Scientist: Which surface of the ribonuclease P protein component from an Acidobacteriota bacterium does this antibody Fv cover?
Target: MDDERRFRGQERLHKRRQYLDVYGRGRKIHCRHFVVYVLENGLDHHRLGITVSRKVGKAVVRNKVKRRLREVFRASKPNWNVHFDIVLNVKRSAAEAVFQSLWTDFREALRRLEEEGHAGSCGSGPAATV
Starting VH and VL: VH: EVQLVQSGAEVKKPGSSVKVSCKASGGTFDNVAINWVRQAPGQGLEWMGGIYPDVDLTNYAQKFQGRVTITADESTSTAYMELSSLRSEDTAVYFCARPDDDYWHALAIWGQGTMVTVSS VL: QSVLTQPPSASGTPGLRVTISCSGSSSNIGRNNVNWYQHLPGTAPKLLIHSNNNRPSGVPDRFSGSKSGTSASLAISGLQSEDEADYYCAAYDSSGAEDVFGGGTKLTVL

The two are predicted to dock like this:
């Protein structure tokens, strides 16, 4: 498997503190199946965290959605010069979403982040550059 | 328009607990933090903690860690702040507050406040 | 002692300009956005400035904010009698993972 597409341990948000920083400081991008929170991290790689509302379903359903979103991240993580901590806050609709729909949402969020980084989104969050 | 409506004033004895409610109406309860801020008489504003109700992610100020519990009930769009082991210094107006849907992380929407008086 | 330091009071003359300072550290103002709140006792606080220098809808343009290094400033031009209130700066503090307020500044309009 290509190393650049693998989801490595260092590419995960592990600590509660990391999640709180992204929620407290990050930009918020609304998608159909999840909300994307993004905070510039100053590292040489992106990091992913996933929070899943209890209303998405039971643990089996929530873990399935998490696995799918990790796959989307592995396949789609951008090769930008600026890197981000990314939290996906999963909505109820994600439980019944097909993989392609989740993938499309994530890529649209990346496109908006790239576009808005130059459009001056309030000046409070990280800017995306490519 | 989103509004936050809090429960009424309370008088408590030292050593007891108080639980203040904050009901959201006119908007969504999801994907925003509900925060609690207090002001004791003659004092400034003091952040106590907050919760993201949809994922039950809580954050507490170090000063209140161990005495404060913030919870939420999404079915009623209501957040709660419980403060235990009350002392006279806990006499204050307690506010709930939240951002609007934009990404400011600033507290744009405030409840009316709940006076809690701790006296023997 | 507040993590963010503000003068406890300030005064200004109607029609003139007043500034209120807020001093923090690299863990709060130095790396995080600053918000400003107006508070009239007996009412809920009101957001005046978010993200260092942005006014929410409905806030007059005579209110402005700025940030440099670990310090922030609120400026009120064309000072009016209804501006007499308490003013608080606030920011996320990354070292404690919590929001912090300044001690507040009581503004008197003379």
């Amino acid at each position: 498997m290509d190393d650049e597409r693998r989801f490595r341990g260092q590419e995960r948000l592990h600590k509660r503190r990391q999640y709180l920083d992204v929620y407290g400081r990050g930009r918020k991008i609304h998608c159909r199946h999840f909300v994307v929170y993004v905070l510039e991290n100053g590292l040489d790689h992106h990091r992913l965290g996933i929070t899943v509302s209890r209303k998405v379903g039971k643990a089996v359903v929530r873990n399935k959605v998490k696995r799918r979103l990790r796959e989307v991240f592995r396949a789609s993580k951008p090769n930008w010069n600026v890197h981000f901590d990314i939290v996906l806050n999963v909505k109820r609709s994600a439980a019944e979403a097909v993989f392609q729909s989740l993938w499309t949402d994530f890529r649209e969020a990346l496109r908006r982040l790239e576009e808005e980084g130059h459009a001056g989104s309030c000046g409070s969050g990280p800017a995306a550059t490519v | 328009e989103v509004q936050l409506v809090q429960s009424g004033a309370e008088v408590k004895k030292p050593g007891s607990s108080v639980k203040v409610s904050c009901k959201a109406s006119g908007g969504t309860f999801d994907n925003v933090a509900i925060n609690w801020v207090r002001q004791a008489p003659g004092q400034g504003l003091e952040w106590m903690g907050g919760i993201y109700p949809d994922v039950d992610l809580t954050n507490y100020a170090q000063k209140f860690q161990g005495r404060v519990t913030i919870t939420a009930d999404e079915s009623t769009s209501t957040a709660y702040m419980e403060l235990s082991s009350l002392r006279s210094e806990d006499t204050a107006v307690y506010f709930c507050a939240r951002p609007d849907d934009d990404y400011w992380h600033a507290l744009a929407i405030w409840g009316q406040g709940t006076m809690v008086t701790v006296s023997s | 002692q507040s993590v963010l330091t503000q003068p406890p009071s300030a005064s200004g003359t109607p029609g003139l300009r007043v500034t209120i300072s807020c001093s923090g550290s690299s863990s709060n103002i130095g790396r995080n956005n600053v918000n400003w709140y107006q508070h009239l006792p007996g009412t809920a606080p009101k957001l005046l400035i978010h993200s260092n220098n942005n006014r929410p809808s409905g806030v007059p343009d005579r209110f402005s904010g700025s940030k440099s290094g670990t310090s922030a400033s609120l400026a009120i031009s064309g000072l009016q009698s209804e501006d007499e209130a308490d003013y608080y700066c606030a920011a996320y503090d990354s070292s404690g993972a919590e929001d912090v307020f300044g001690g507040g500044t009581k503004l008197t309009v003379l």

Colleague: An arginine-rich helix spanning R16 to R25, the neighbouring strands, and the area around K55. Binder residues carry H: or L: and are numbered sequentially along each chain; target residues have no prefix. All structures and binding changes here are computed, not measured.

Scientist: H:L57 packs against R16, L20 and Y23, and L:A97 against R17. How do you rate H:L57→W with L:A97→D?

Colleague: Most likely very harmful to binding, with no reliable pose predicted. Tryptophan may crowd the helix, though either edit could be responsible.

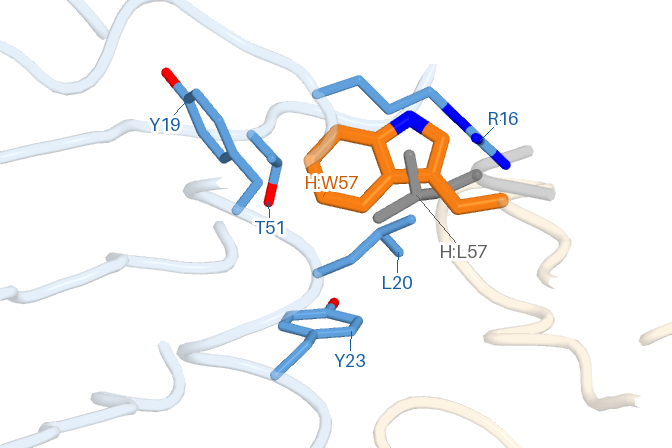
H:L57→W near R16, L20 and Y23, with the old side chain gray, the new orange and the target blue. In every panel, a dashed line is a polar contact in that particular model; the text counts only contacts that most of the models share.

Scientist: L:Y92 hydrogen-bonds to D21 and lies against it and R25; L:G96 grazes R17. Tighter or looser after L:Y92→D and L:G96→I?

Colleague: Looser, the model predicts. The aspartate pairs with R25, but the isoleucine finds no partner, the pose shifts, and L:N32 loses R25. An acid so near D21 may be unwelcome.

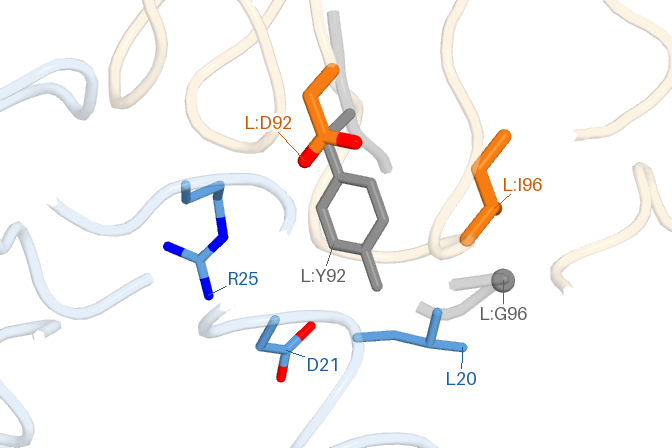
L:Y92→D and L:G96→I with L20, D21 and R25.

Scientist: H:Y52 rests on Y23 and hydrogen-bonds to its backbone; H:V55 touches T51. Would H:Y52→F with H:V55→N compromise the hold?

Colleague: Yes, severely, by prediction, leaving the placement uncertain. A polar amide may suit the T51 contact poorly, but this variant cannot separate the edits.

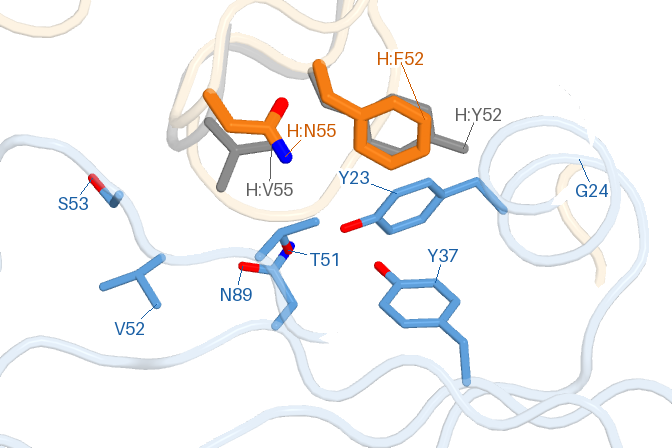
H:Y52→F and H:V55→N near Y23, Y37 and T51.

Scientist: L:N33 has no steady contact, and L:A97 sits against R17. Does L:N33→H with L:A97→S improve on the running best?

Colleague: No, predicted binding is on a par. Serine hydrogen-bonds to R17 and D21 and histidine brushes V130, while H:H105 loses its bond to G26. These changes may cancel.

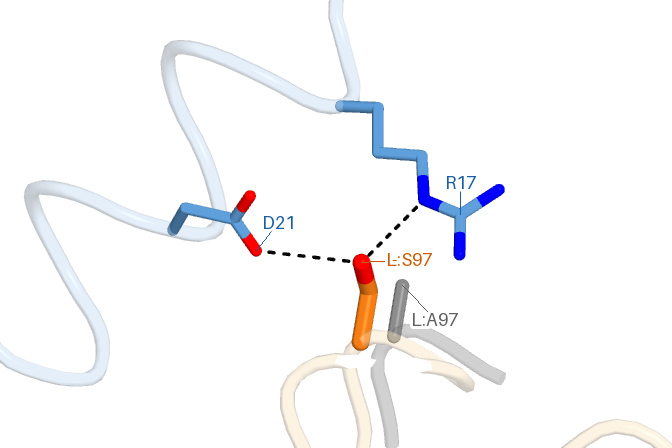
L:A97→S beside R17 and D21.

Scientist: H:N31 has backbone hydrogen bonds with K28 and Y37, bonds to N89 and touches V35. Rate H:N31→T together with L:Y92→R, which replaces that D21 and R25 contact.

Colleague: Very harmful, most likely; no dependable pose emerges. Arginine could repel R25, and branched threonine could fit the strands badly.

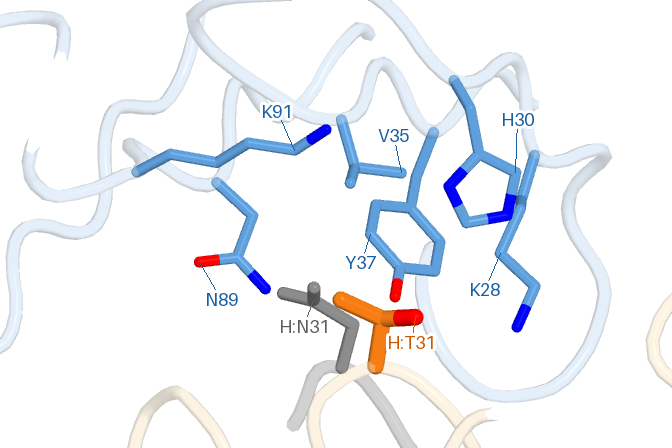
H:N31→T among K28, V35, Y37 and N89.

Scientist: H:L57→E changes the leucine on the helix, and L:S95→E a serine skimming R17. Tighter or looser?

Colleague: Far looser in the prediction, without a settled pose. Despite the nearby arginines, burying a charge against L20 and Y23 is probably costly.

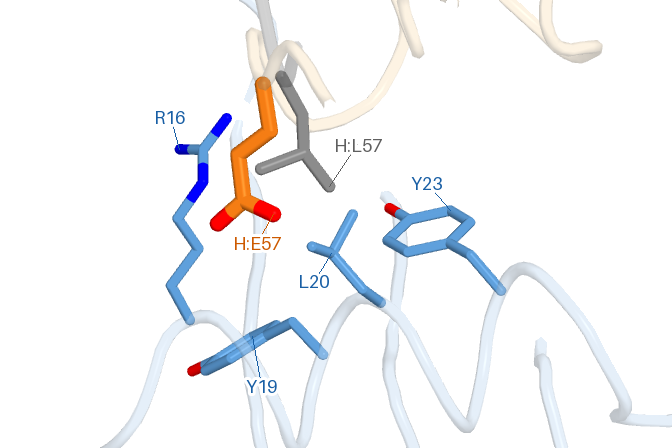
H:L57→E laid onto the earlier design's pose, near R16, L20 and Y23.

Scientist: H:D30 forms a salt bridge with K55, and H:N59 leans on L20. Would H:D30→F with H:N59→V weaken the hold?

Colleague: Yes, the expected loss is large, and the model cannot place the binder with confidence. The starting contacts don't reveal which edit matters.

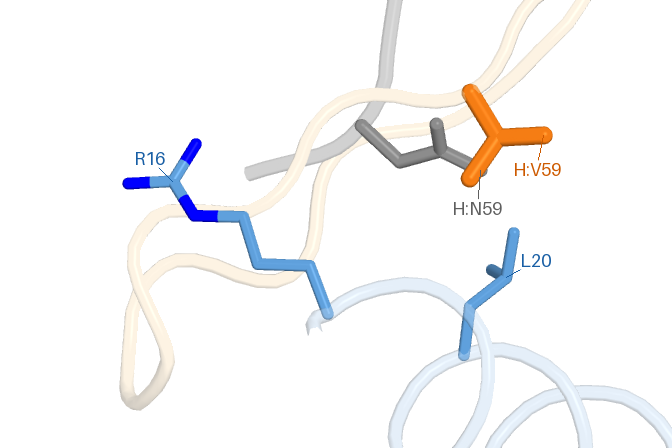
H:N59→V near R16 and L20.

Scientist: H:Y52→R and H:L57→D replace two residues lying on Y23. Any improvement over the running best?

Colleague: No, predicted binding falls sharply, with no trustworthy pose. Both put charges on a largely hydrophobic patch, which presumably prefers nonpolar partners.

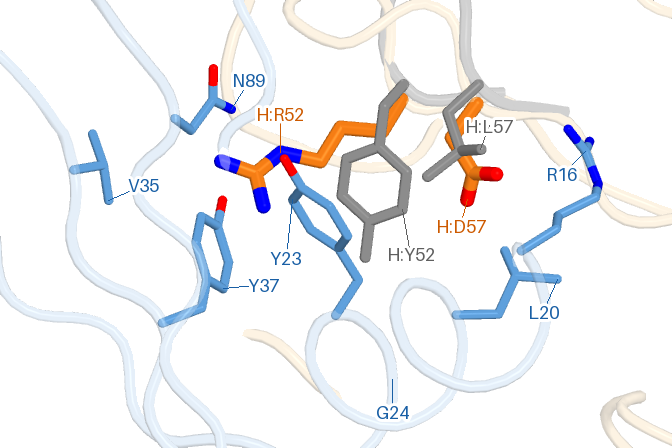
H:Y52→R and H:L57→D laid onto the earlier design's pose, near L20, Y23 and Y37.

Scientist: How about H:Y52→F, removing the hydroxyl that bonds to Y23, with H:Y103→G, where the tyrosine has no stable contact?

Colleague: Most likely beneficial, and both edits enter the running best. Phenylalanine packs against Y23 and Y37. Glycine bonds backbone to backbone with K28, and H:D100 and H:D101 gain backbone bonds there too. H:N31 loses its K28 bond, H:H105 loses its G26 bond, and H:R98 comes near K28's like charge. Glycine's flexibility plausibly lets CDR-H3 settle along the strand. Since phenylalanine is tolerated here, suspicion for the earlier loss shifts toward H:V55→N.

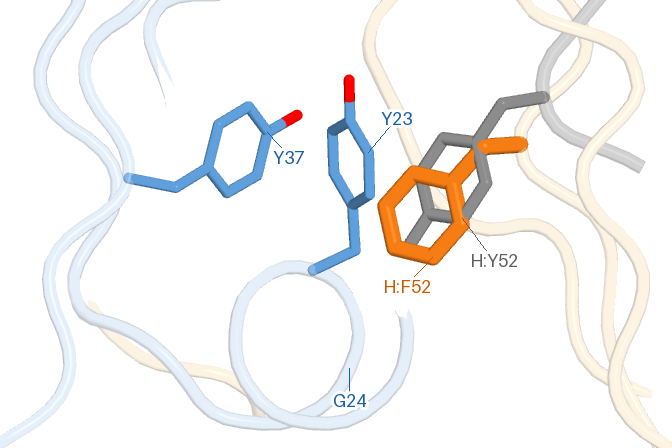
H:Y52→F beside Y23, G24 and Y37.

Scientist: H:N31 still meets V35, Y37 and N89, and H:F52 touches Y23 and Y37. Tighter or looser after H:N31→F and H:F52→W?

Colleague: Predicted tighter, so both carry forward. The new phenylalanine spreads across H30, V35, N89, V90 and K91, tryptophan keeps Y23, and H:R98 no longer sits close to K28. Broader packing may outweigh the asparagine's lost hydrogen bonds, though neither edit is isolated.

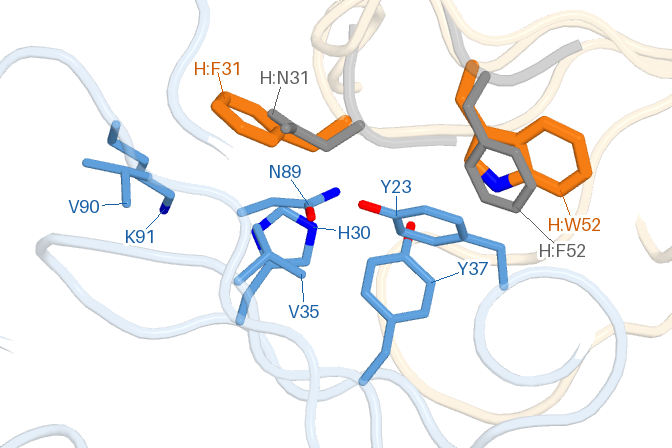
H:N31→F and H:F52→W with Y23, H30, V35, N89 and K91.

Scientist: Would H:N59→A, at the L20 contact, and H:G103→I, at the K28 backbone bond, compromise the hold?

Colleague: Yes, probably. Alanine hardly reaches L20, and isoleucine loses K28. Although H:T58 gains a bond to R16, H:D101 lets go of K28, and H:D102 of H30 and R112. A branched side chain may distort the loop.

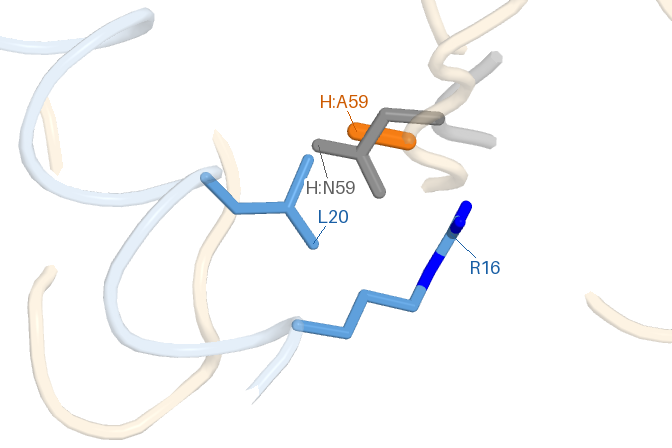
H:N59→A near R16 and L20.

Scientist: H:D102 bonds to the H30 backbone and pairs with R112; L:A97 touches R17. Does H:D102→G with L:A97→V improve binding?

Colleague: No, it is predicted to decline. Valine adds L20, but glycine holds nothing, H:D101 loses K28, and H:W104 leaves G26 and R27. The aspartate seems to anchor its neighbours.

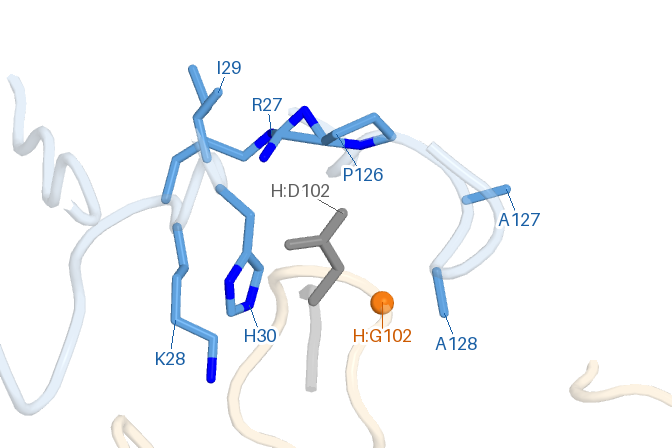
H:D102→G near R27, K28, I29 and H30.

Scientist: H:P99 makes no lasting contact, and H:D100 only brushes K28. Your rating of H:P99→D with H:D100→W?

Colleague: Beneficial, most likely; this becomes the running best. The new aspartate forms a salt bridge with K28, and tryptophan bonds to it through the backbone, while H:D101 loses its bond. H:D102 gains R27, and H:V55 reaches Y23. Moving the acid along the loop may align it better with this basic strand.

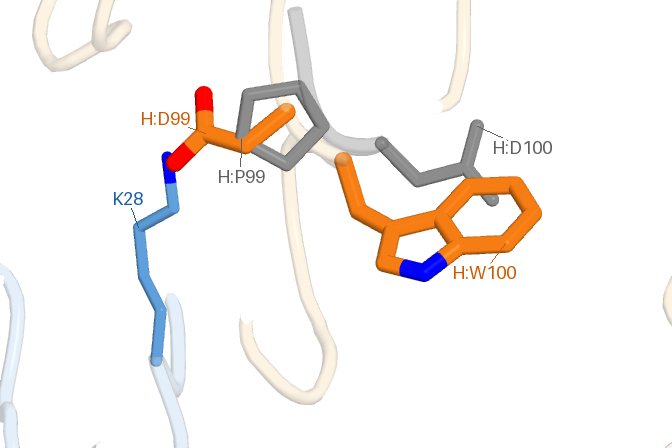
H:P99→D and H:D100→W beside K28.

Scientist: H:D102 now holds R27, R112 and H30, whereas L:N54 is off the interface. Tighter or looser with H:D102→G and L:N54→K?

Colleague: Looser, as modelled. Glycine merely skims K28 and H30, and lysine finds no partner. The missing salt bridges are the likely cause.

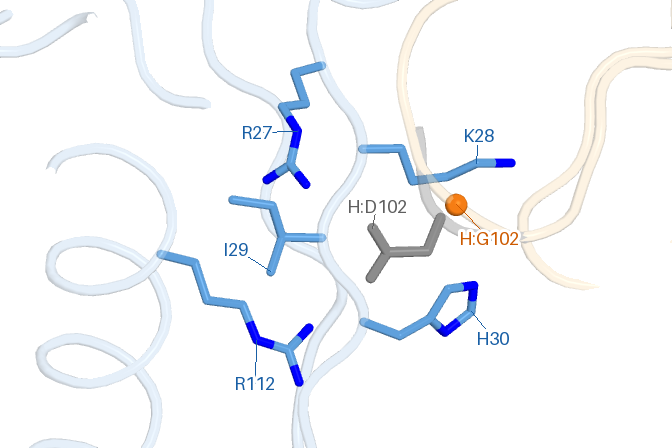
H:D102→G with R27, H30 and R112.

Scientist: H:T58 has a backbone bond to R16. Would H:T58→A, alongside L:N54→K at that free position, loosen the hold?

Colleague: Unlikely; it probably stays the same. Alanine keeps the bond, which needs no particular side chain. The lysine again makes no contact and looks harmless, pointing to H:D102→G in the previous variant.

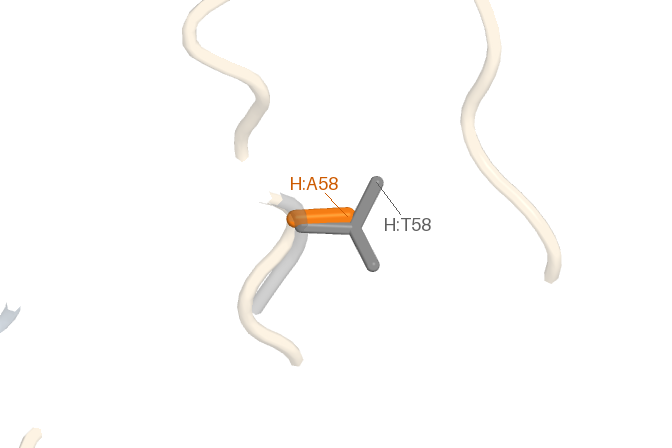
H:T58→A, with no target residue close enough to draw.

Scientist: H:D30 has no steady partner by now, and L:R31 just grazes R25. Is H:D30→S with L:R31→H better than the running best?

Colleague: No, computed binding is comparable. Neither replacement engages the target, so both positions appear peripheral in this pose.

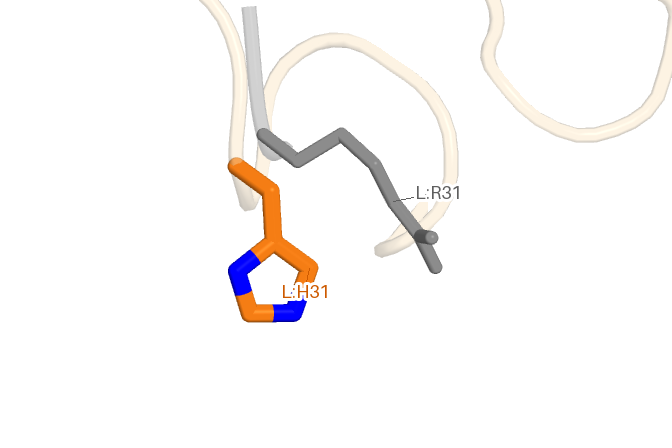
L:R31→H, with no target residue close enough to draw.

Scientist: L:Y92 bonds to D21 and rests on R25; L:S94 has a backbone bond to R17. Rate L:Y92→T with L:S94→D.

Colleague: Neutral, most likely. Both new residues touch R25, the aspartate through a salt bridge. That may offset the lost D21 and R17 bonds and the packing lost by H:H105 on G24 and L:A97 on R17.

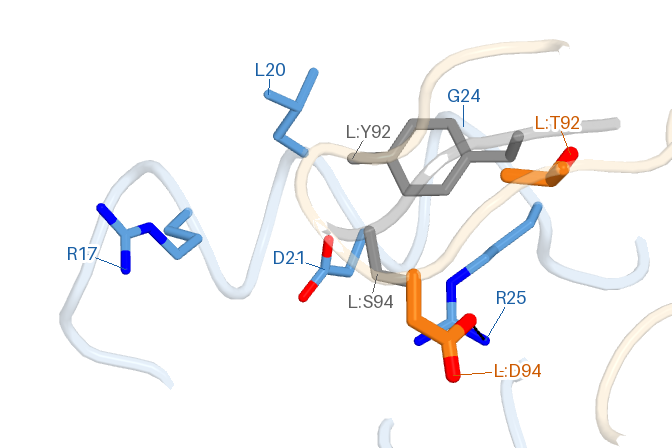
L:Y92→T and L:S94→D near R17, D21 and R25.

Scientist: Which design comes out best overall?

Colleague: The one carrying H:N31→F, H:Y52→W, H:P99→D, H:D100→W and H:Y103→G. Its modelled interface is confident, and its predicted binding is far better than the start's.
Final VH and VL: VH: EVQLVQSGAEVKKPGSSVKVSCKASGGTFDFVAINWVRQAPGQGLEWMGGIWPDVDLTNYAQKFQGRVTITADESTSTAYMELSSLRSEDTAVYFCARDWDDGWHALAIWGQGTMVTVSS VL: QSVLTQPPSASGTPGLRVTISCSGSSSNIGRNNVNWYQHLPGTAPKLLIHSNNNRPSGVPDRFSGSKSGTSASLAISGLQSEDEADYYCAAYDSSGAEDVFGGGTKLTVL

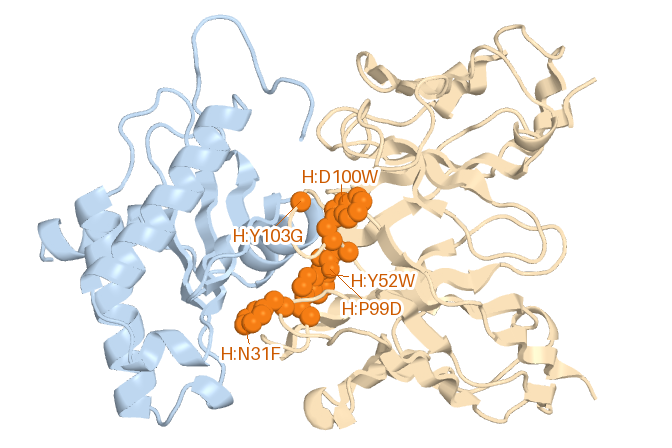
The whole final complex, target pale blue and binder pale orange, with changed side chains as orange spheres.

Scientist: So what does this target want from a binder?

Colleague: The predictions favor nonpolar packing around L20, Y23 and T51, from leucine at H:57, valine at H:55 and an aromatic at H:52, plus phenylalanine at H:31 over V35 and N89 to K91. In CDR-H3, they favor aspartates at H:99 for K28 and H:102 for R27 and R112, with glycine at H:103 bonding to the K28 backbone. H:W104 and H:H105 cover G24 to R27, while the light chain meets R17, D21 and R25 with some latitude.

The predictions argue against removing the H:102 acid, adding bulk at H:103, putting charge or a large ring at H:57, or placing a charge at H:52 or L:92. Those warnings are inferences from paired edits. Basic as this surface is, acids appear to help where they meet an arginine or lysine without disturbing the packing around it.